# Tuning a minibinder against a SAM domain-containing protein

The target is a SAM domain-containing protein from Clupeocephala.

Target sequence: MCFSLSKAADLDHHWVAQAWLTDVGLPQYSQFFHTHLVDGRLLSTLTRTDLEKHLHVSKKAHQNSLLLGIQLLHTLSFDKESRRSECGNQNTDPVVWTCHRIIKWIKEIDLKEFADNLQNSGVHGAIMVLDPSFSSDTMATALCIPCNNRAGLDQEVEPLGTPPTLHRQSSLSSSSPSCHDDQQSLRRVKVEH

Starting minibinder: MKISRTILIRIHLALLLYILYASSSLARENPEEGERYRRNVNADMSEAFRNDPRLRRYEEEFRRLFNAGDAEGLRAWIRKVIRAFR

Predicted complex (target, then binder):
């Protein structure tokens, strides 16, 4: 614990805003972290309220991602290099994987057409392993993999963010099928199994 | 009846996330979460085996590997199944 706090002082606010946020998969918050001078010591004290009100992190999934990234820093004793050096080893615990390492893993399991959708998603090893709300459905949503088509309708759900190139399916929205009308037939039964 | 490629991709992802979670040393500190992942995968796989006879031939090996907690064997099993359904 005392060793961890002294190491936290070595994590300056430039490293937090640039390197650490990139490893967590949330570089879009870099400006807010930088202007608030968030260094390793301040990072260790952040609450969910601080993230929302002072760092403008309003999405709960991103708040969870940041808080678990901070928890991982505590576990690694705030060592600047330990996450990246451990992430480069194929035998490392998946909990330390950066967002980039997960993108690489998605490409390795034959899902390469979806992998780049994890950029800026806040998906990293600690969120996958430690967040009780994280699931394969959460990951599939972050990857923009279409939802289960057991109802026989292949309507694409709106992805995280709406780049213009994704609007080529706008003609399909005129007959919005109700995927939720079929949810009681299978999903509820499976969950309570 | 035939399982769609999208369903196979989502099942494949669910199984690989379970394997990834089970290989983490921190998962042993949260046994309820491990059991939830395990239950969800088991339910999804049982439905998949019921719905597609081509997949059913792989069921016995899956059950053995899954019940044994053989993560390396499950990774090999997943790749074999995905290759067979290409």
């Amino acid at each position: 614990m005392c060793f961890s706090l002294s190491k936290a002082a070595d994590l300056d606010h430039h490293w937090v805003a640039q390197a650490w946020l990139t490893d967590v998969g949330l570089p879009q918050y870099s400006q807010f972290f930088h202007t608030h001078l968030v260094d390793g010591r301040l990072l260790s004290t952040l609450t969910r309220t601080d993230l929302e009100k002072h760092l403008h992190v309003s999405k709960k999934a991103h708040q969870n991602s940041l808080l678990l990234g901070i928890q991982l820093l505590h576990t690694l004793s705030f060592d600047k290099e330990s996450r990246r050096s451990e992430c480069g080893n194929q035998n490392t615990d998946p909990v330390v994987w950066t967002c980039h390492r997960i993108i690489k893993w998605i490409k390795e399991i034959d899902l390469k057409e979806f992998a780049d959708n994890l950029q800026n998603s806040g998906v990293h090893g600690a969120i996958m392993v430690l967040d009780p709300s994280f699931s394969s459905d959460t990951m599939a949503t972050a990857l923009c993999i279409p939802c289960n088509n057991r109802a026989g309708l292949d309507q694409e759900v709106e992805p995280l963010g709406t780049p213009p190139t994704l609007h080529r399916q706008s003609s399909l929205s005129s007959s919005s099928p109700s995927c939720h009308d079929d949810q009681q037939s299978l999903r509820r039964v499976k969950v309570e199994h | 009846m035939k399982i769609s490629r999208t369903i196979l991709i989502r099942i494949h992802l669910a199984l690989l996330l379970y394997i990834l979670y089970a290989s983490s040393s921190l998962a042993r500190e949260n046994p309820e979460e491990g059991e939830r992942y395990r239950r969800n995968v088991n339910a999804d796989m049982s439905e998949a085996f019921r719905n597609d006879p081509r997949l059913r031939r792989y069921e016995e090996e899956f059950r053995r590997l899954f019940n044994a907690g053989d993560a390396e064997g499950l990774r090999a099993w997943i790749r074999k199944v995905i290759r067979a359904f290409r």

All structures and binding outcomes here are computed predictions, not measurements.

## 1. Binder positions 9, 16 and 40

Swapping I to A at position 9, L to E at 16 and N to E at 40 greatly enhances predicted affinity. In the binder's first helix, the smaller A9 keeps target I145 and trades L111 for F114, while E16 lies against target W105 and I109, as leucine did. E40, in the second helix, grazes target S135 and S136. The binder settles differently, perhaps fitting better, though no swap can be credited alone. This mutant becomes the reference, the design that further swaps build on.

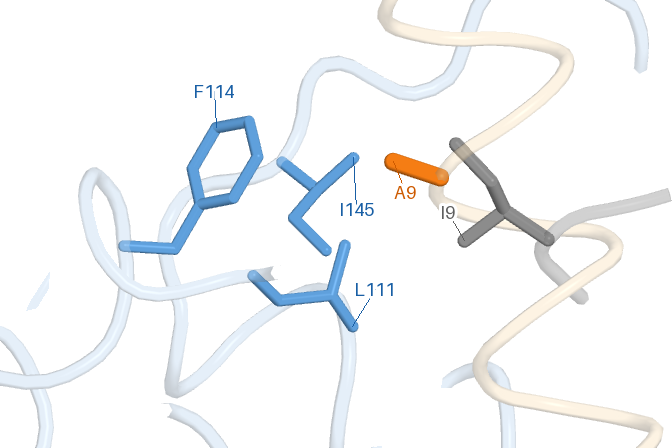
I to A at position 9, with the old side chain gray, the new one orange and target L111, F114 and I145 blue. Throughout, dashed lines are the polar contacts of just the one model drawn; the description keeps to bonds found in a majority of the models.

## 2. Binder positions 10, 16 and 44

Per the model, R to N at position 10, E to F at 16 and D to I at 44 probably lower affinity sharply. F16 keeps the same neighbors, but two salt bridges disappear: binder R10 to target D137, and binder D44 to target R150. Neutral replacements cannot supply that charge pairing, a likely cause of the drop. The reference stands.

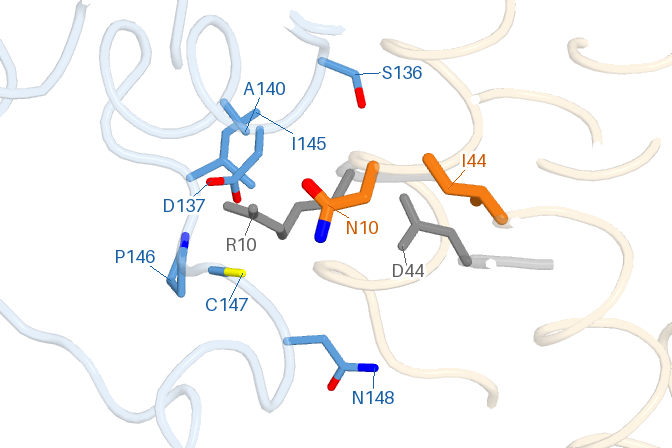
R to N at position 10 and D to I at 44, with target S136, D137 and I145.

## 3. Binder positions 13 and 26

What L to K at position 13 and L to V at 26 do is greatly reduce predicted binding. The model cannot place this mutant reliably, so only the old contacts offer clues. Binder L13 sits among target L111, M139, A140 and L143, where burying a charged lysine would probably be costly. Shortening L26, a loop residue against target V95 and V129, may also matter. Neither swap is kept.

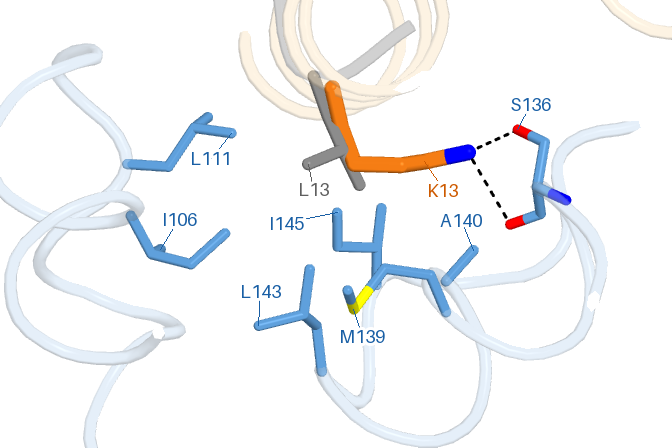
L to K at position 13, with target L111, M139, A140 and L143.

## 4. Binder positions 2 and 12

Carrying K to V at position 2 and H to Y at 12, the binder is predicted to bind worse than the reference. Y12 rests against target I109 and D110 but lacks histidine's hydrogen bond to the I109 backbone, possibly because its longer side chain misplaces the polar group. V2 only brushes the target. Both swaps are dropped.

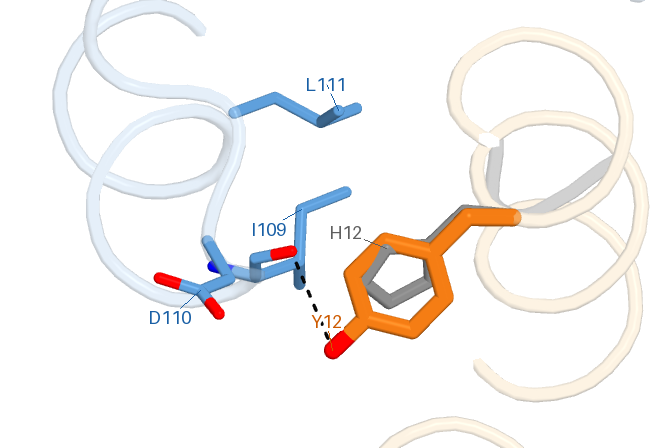
H to Y at position 12, with target I109 and D110 and the old binder overlaid on the new pose.

## 5. Binder positions 26 and 30

According to the prediction, L to A at position 26 and N to H at 30 make the binder better at holding the target. These loop residues offer no direct explanation: A26 gives up most of leucine's packing, and position 30 makes no lasting contact before or after. They may help indirectly, since binder Y21, R36 and E40 gain contacts with target V129, P132 and S136, respectively. This is the new reference.

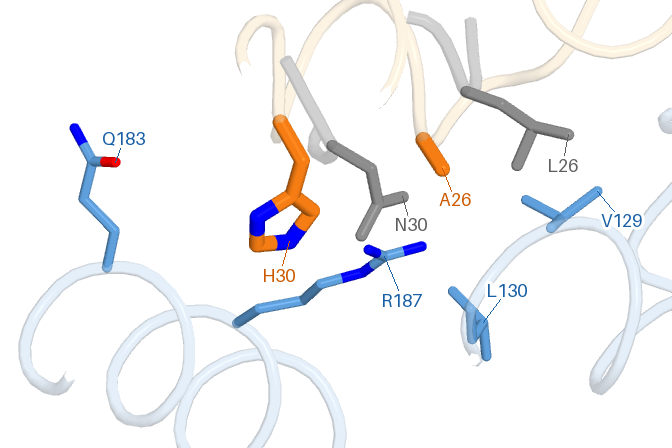
L to A at position 26 and N to H at 30, overlaid on the new pose, with target V129 and L130.

## 6. Binder positions 24 and 25

Against the reference, the mutant with S to W at position 24 and S to Y at 25 loses on predicted affinity. W24 spreads along target N91 to P94, and Y25 meets target V129, but the hydrogen bonds from binder S25 to target D93 vanish. Bulky rings seem a poor exchange for this loop's small polar anchor, and the serines stay.

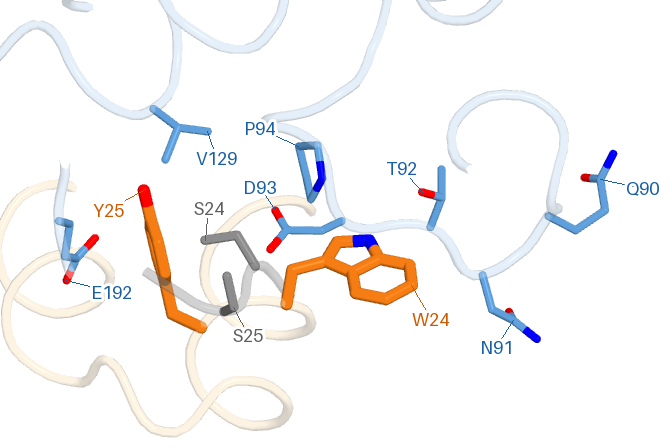
S to W at position 24 and S to Y at 25, with target D93, P94 and V129.

## 7. Binder positions 6, 33 and 54

Together, T to S at position 6, E to K at 33 and R to E at 54 are an affinity-enhancing change in the model. Binder E33 leaned on target P132, whereas K33 lies against V129 and hydrogen-bonds to the target backbone at D131 and F134. Lysine can donate to backbone carbonyls, which may explain the gain. S6 still meets target P146, and position 54 stays outside the interface. All three swaps enter the reference.

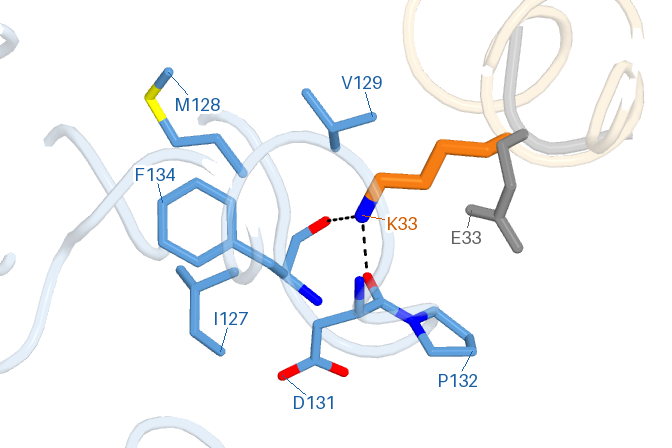
E to K at position 33, overlaid on the new pose, with target V129, D131 and F134.

## 8. Binder positions 25 and 47

Per the model, S to P at position 25 and E to R at 47 probably do little to affinity. P25 touches target D93 but cannot donate serine's hydrogen bonds, while the previously unengaged position 47 gains a salt bridge to target D154. Loss and gain may cancel. The reference is unchanged.

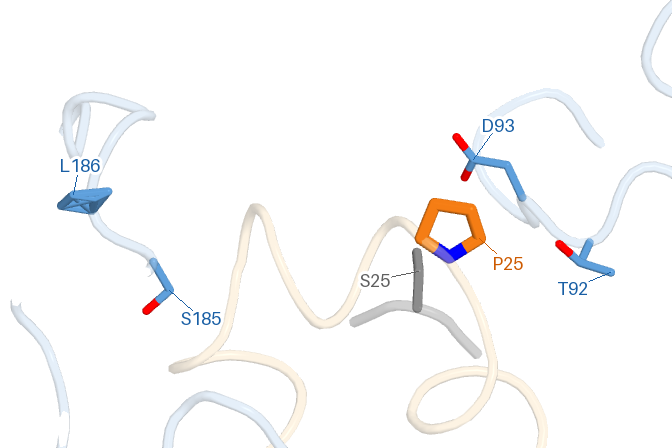
S to P at position 25, with target T92 and D93.

## 9. Binder positions 6, 26 and 47

Swapping S to A at position 6, A to S at 26 and E to Y at 47 basically leaves predicted binding as it was. The two small residues keep their neighbors, and Y47 newly reaches target N149 and L153. Added contact evidently need not improve a design, and the swaps are set aside.

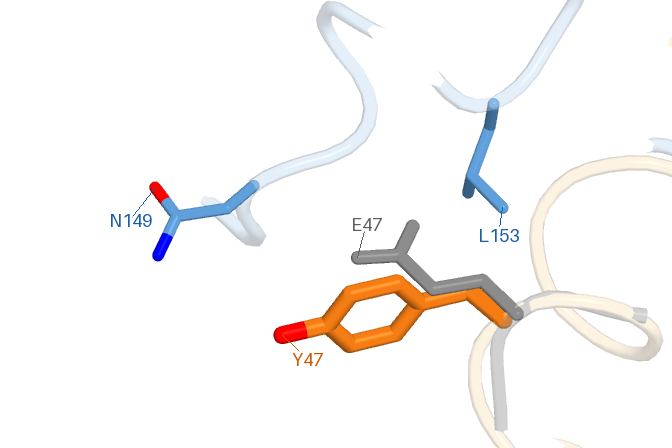
E to Y at position 47, overlaid on the new pose, with target N149 and L153.

## 10. Binder positions 32, 33 and 72

With E to N at position 32, K to T at 33 and E to Q at 72, the binder is expected to bind like the reference. T33 loses lysine's hydrogen bonds but makes its own to the backbone of target V129, suggesting that a shorter donor can serve. Positions 32 and 72 remain off the interface. Nothing carries forward.

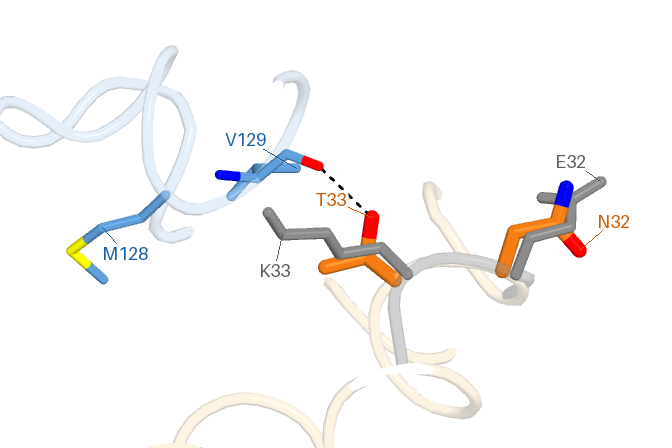
K to T at position 33 and E to N at 32, overlaid on the new pose, with target M128 and V129.

## 11. Binder positions 9 and 16

According to the prediction, A to I at position 9 and E to L at 16 weaken the binder's hold. These restore the starting residues: I9 regains target L111, and L16 keeps target W105 and I109. Meanwhile, binder L13 loses target L111 and binder L17 loses target W105, so the helix may sit less favorably. The reference keeps A9 and E16, which this comparison supports as a pair.

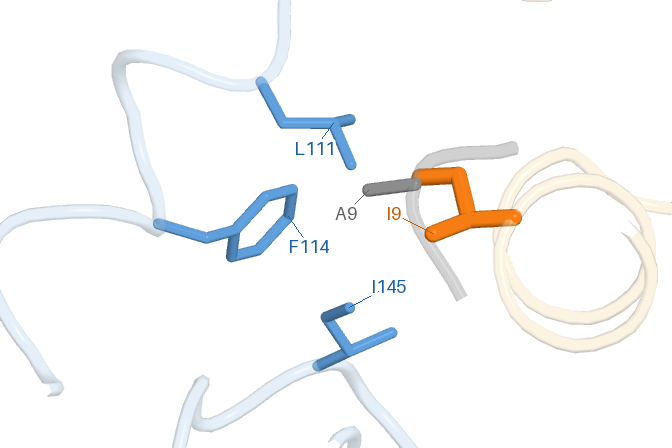
A to I at position 9, with target L111, F114 and I145.

## 12. Binder positions 28, 42 and 50

The mutant with R to K at position 28, N to S at 42 and R to T at 50 roughly ties with the reference on predicted affinity. Binder N42 only skimmed target T162, and none of the new residues engages the target consistently, which fits the neutral result. The reference stays.

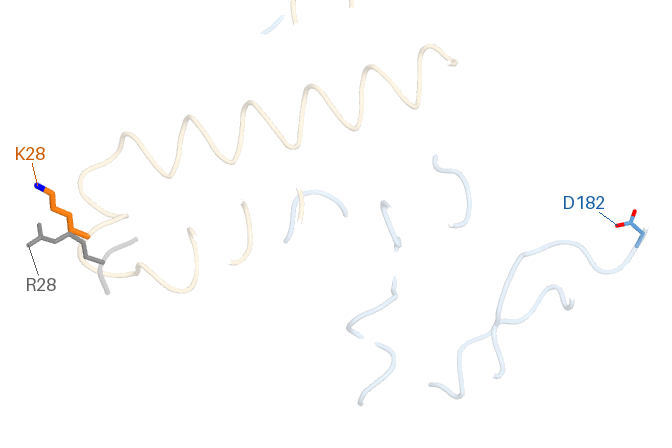
R to K at position 28, with target D182.

## 13. Binder positions 17, 29 and 38

In the modelled complex, L to Y at position 17, E to R at 29 and R to E at 38 reduce affinity. Y17 gains a hydrogen bond to the backbone of target M128 but leaves target W105. Binder Y37 loses its own bond to that backbone, and binder E40 loses some contacts too, so the larger ring may displace its neighbors. Positions 29 and 38 have no stable partners either way. The mutant is discarded.

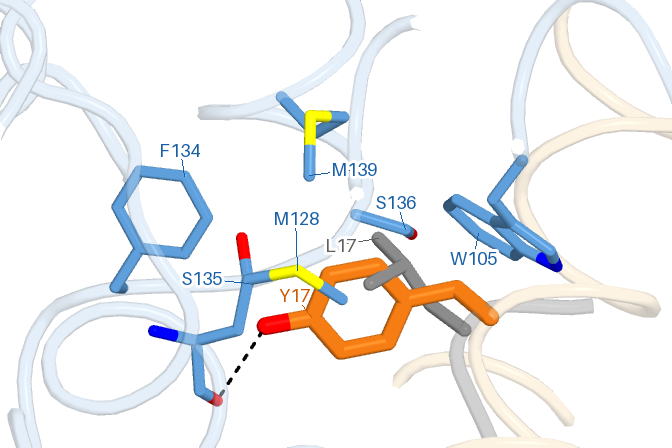
L to Y at position 17, overlaid on the new pose, with target W105, M128 and M139.

## 14. Binder positions 10, 40 and 43

Per the model, R to M at position 10, E to R at 40 and A to R at 43 probably lower affinity. M10 touches target D137 but cannot pair with its charge. R40 takes over that salt bridge while giving up glutamate's contacts with target S135 and the S136 backbone. R43, like alanine, finds no regular partner. The relocated bridge seems not to repay these losses, and the reference holds.

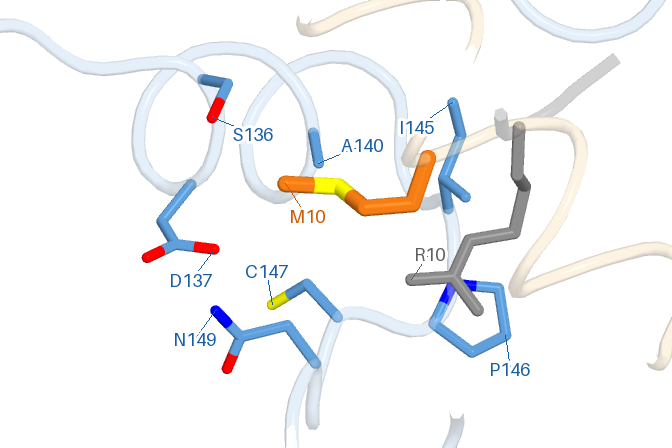
R to M at position 10, with target D137, A140 and C147.

## 15. Binder positions 43 and 45

What A to R at position 43 and M to V at 45 do is boost predicted binding. With binder R10 and E40 retained, R43 now forms a salt bridge with target D137 and lies against target L153. That is the likelier source of the gain, although V45, still off the interface, could act indirectly. A swap's contacts can thus depend on its company. Both swaps join the reference.

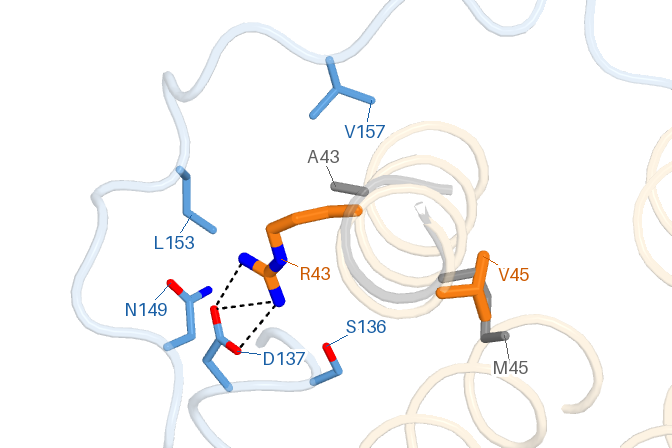
A to R at position 43 and M to V at 45, overlaid on the new pose, with target D137 and L153.

## 16. Binder positions 7 and 36

Carrying I to Q at position 7 and R to V at 36, the binder is predicted to bind much like the reference. Q7 makes fuller contact with target N148, while V36 loses arginine's hydrogen bond to the backbone of target P132. These effects may be small or offsetting. Neither swap is adopted.

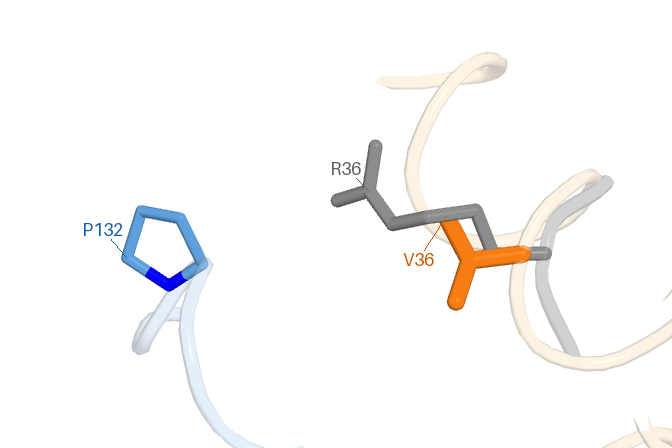
R to V at position 36, with target P132.

## What this target wants from a binder

The best design overall is mutant 15, predicted to bind far better than the start. It combines the swaps of mutants 1, 5, 7 and 15.

Final sequence: MKISRSILARIHLALELYILYASSSAAREHPEKGERYRREVNRDVSEAFRNDPELRRYEEEFRRLFNAGDAEGLRAWIRKVIRAFR

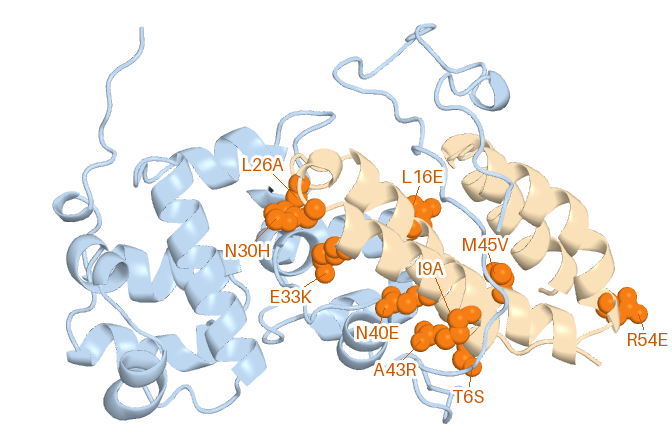
The final complex, with the target pale blue, the binder pale orange and side chains that differ from the start as orange spheres.

The predictions favor a first helix with leucines at 13, 17 and 20 against the target's hydrophobic surface, including W105, L111, M139 and L143. They prefer small A9 paired with E16 over the more hydrophobic starting pair.

Around that core, they favor hydrogen-bonding side chains: binder H12 to target I109, S25 to target D93, a donor at 33 to the backbone from V129 to F134, and E40 to target S136. Arginines at binder positions 10 and 43 complement target D137.

They argue against a charge at binder position 13, neutral replacements for R10, tyrosine at 12 or 17, and large rings at 24 and 25. Each of these came with other swaps, so the individual cautions remain inferences.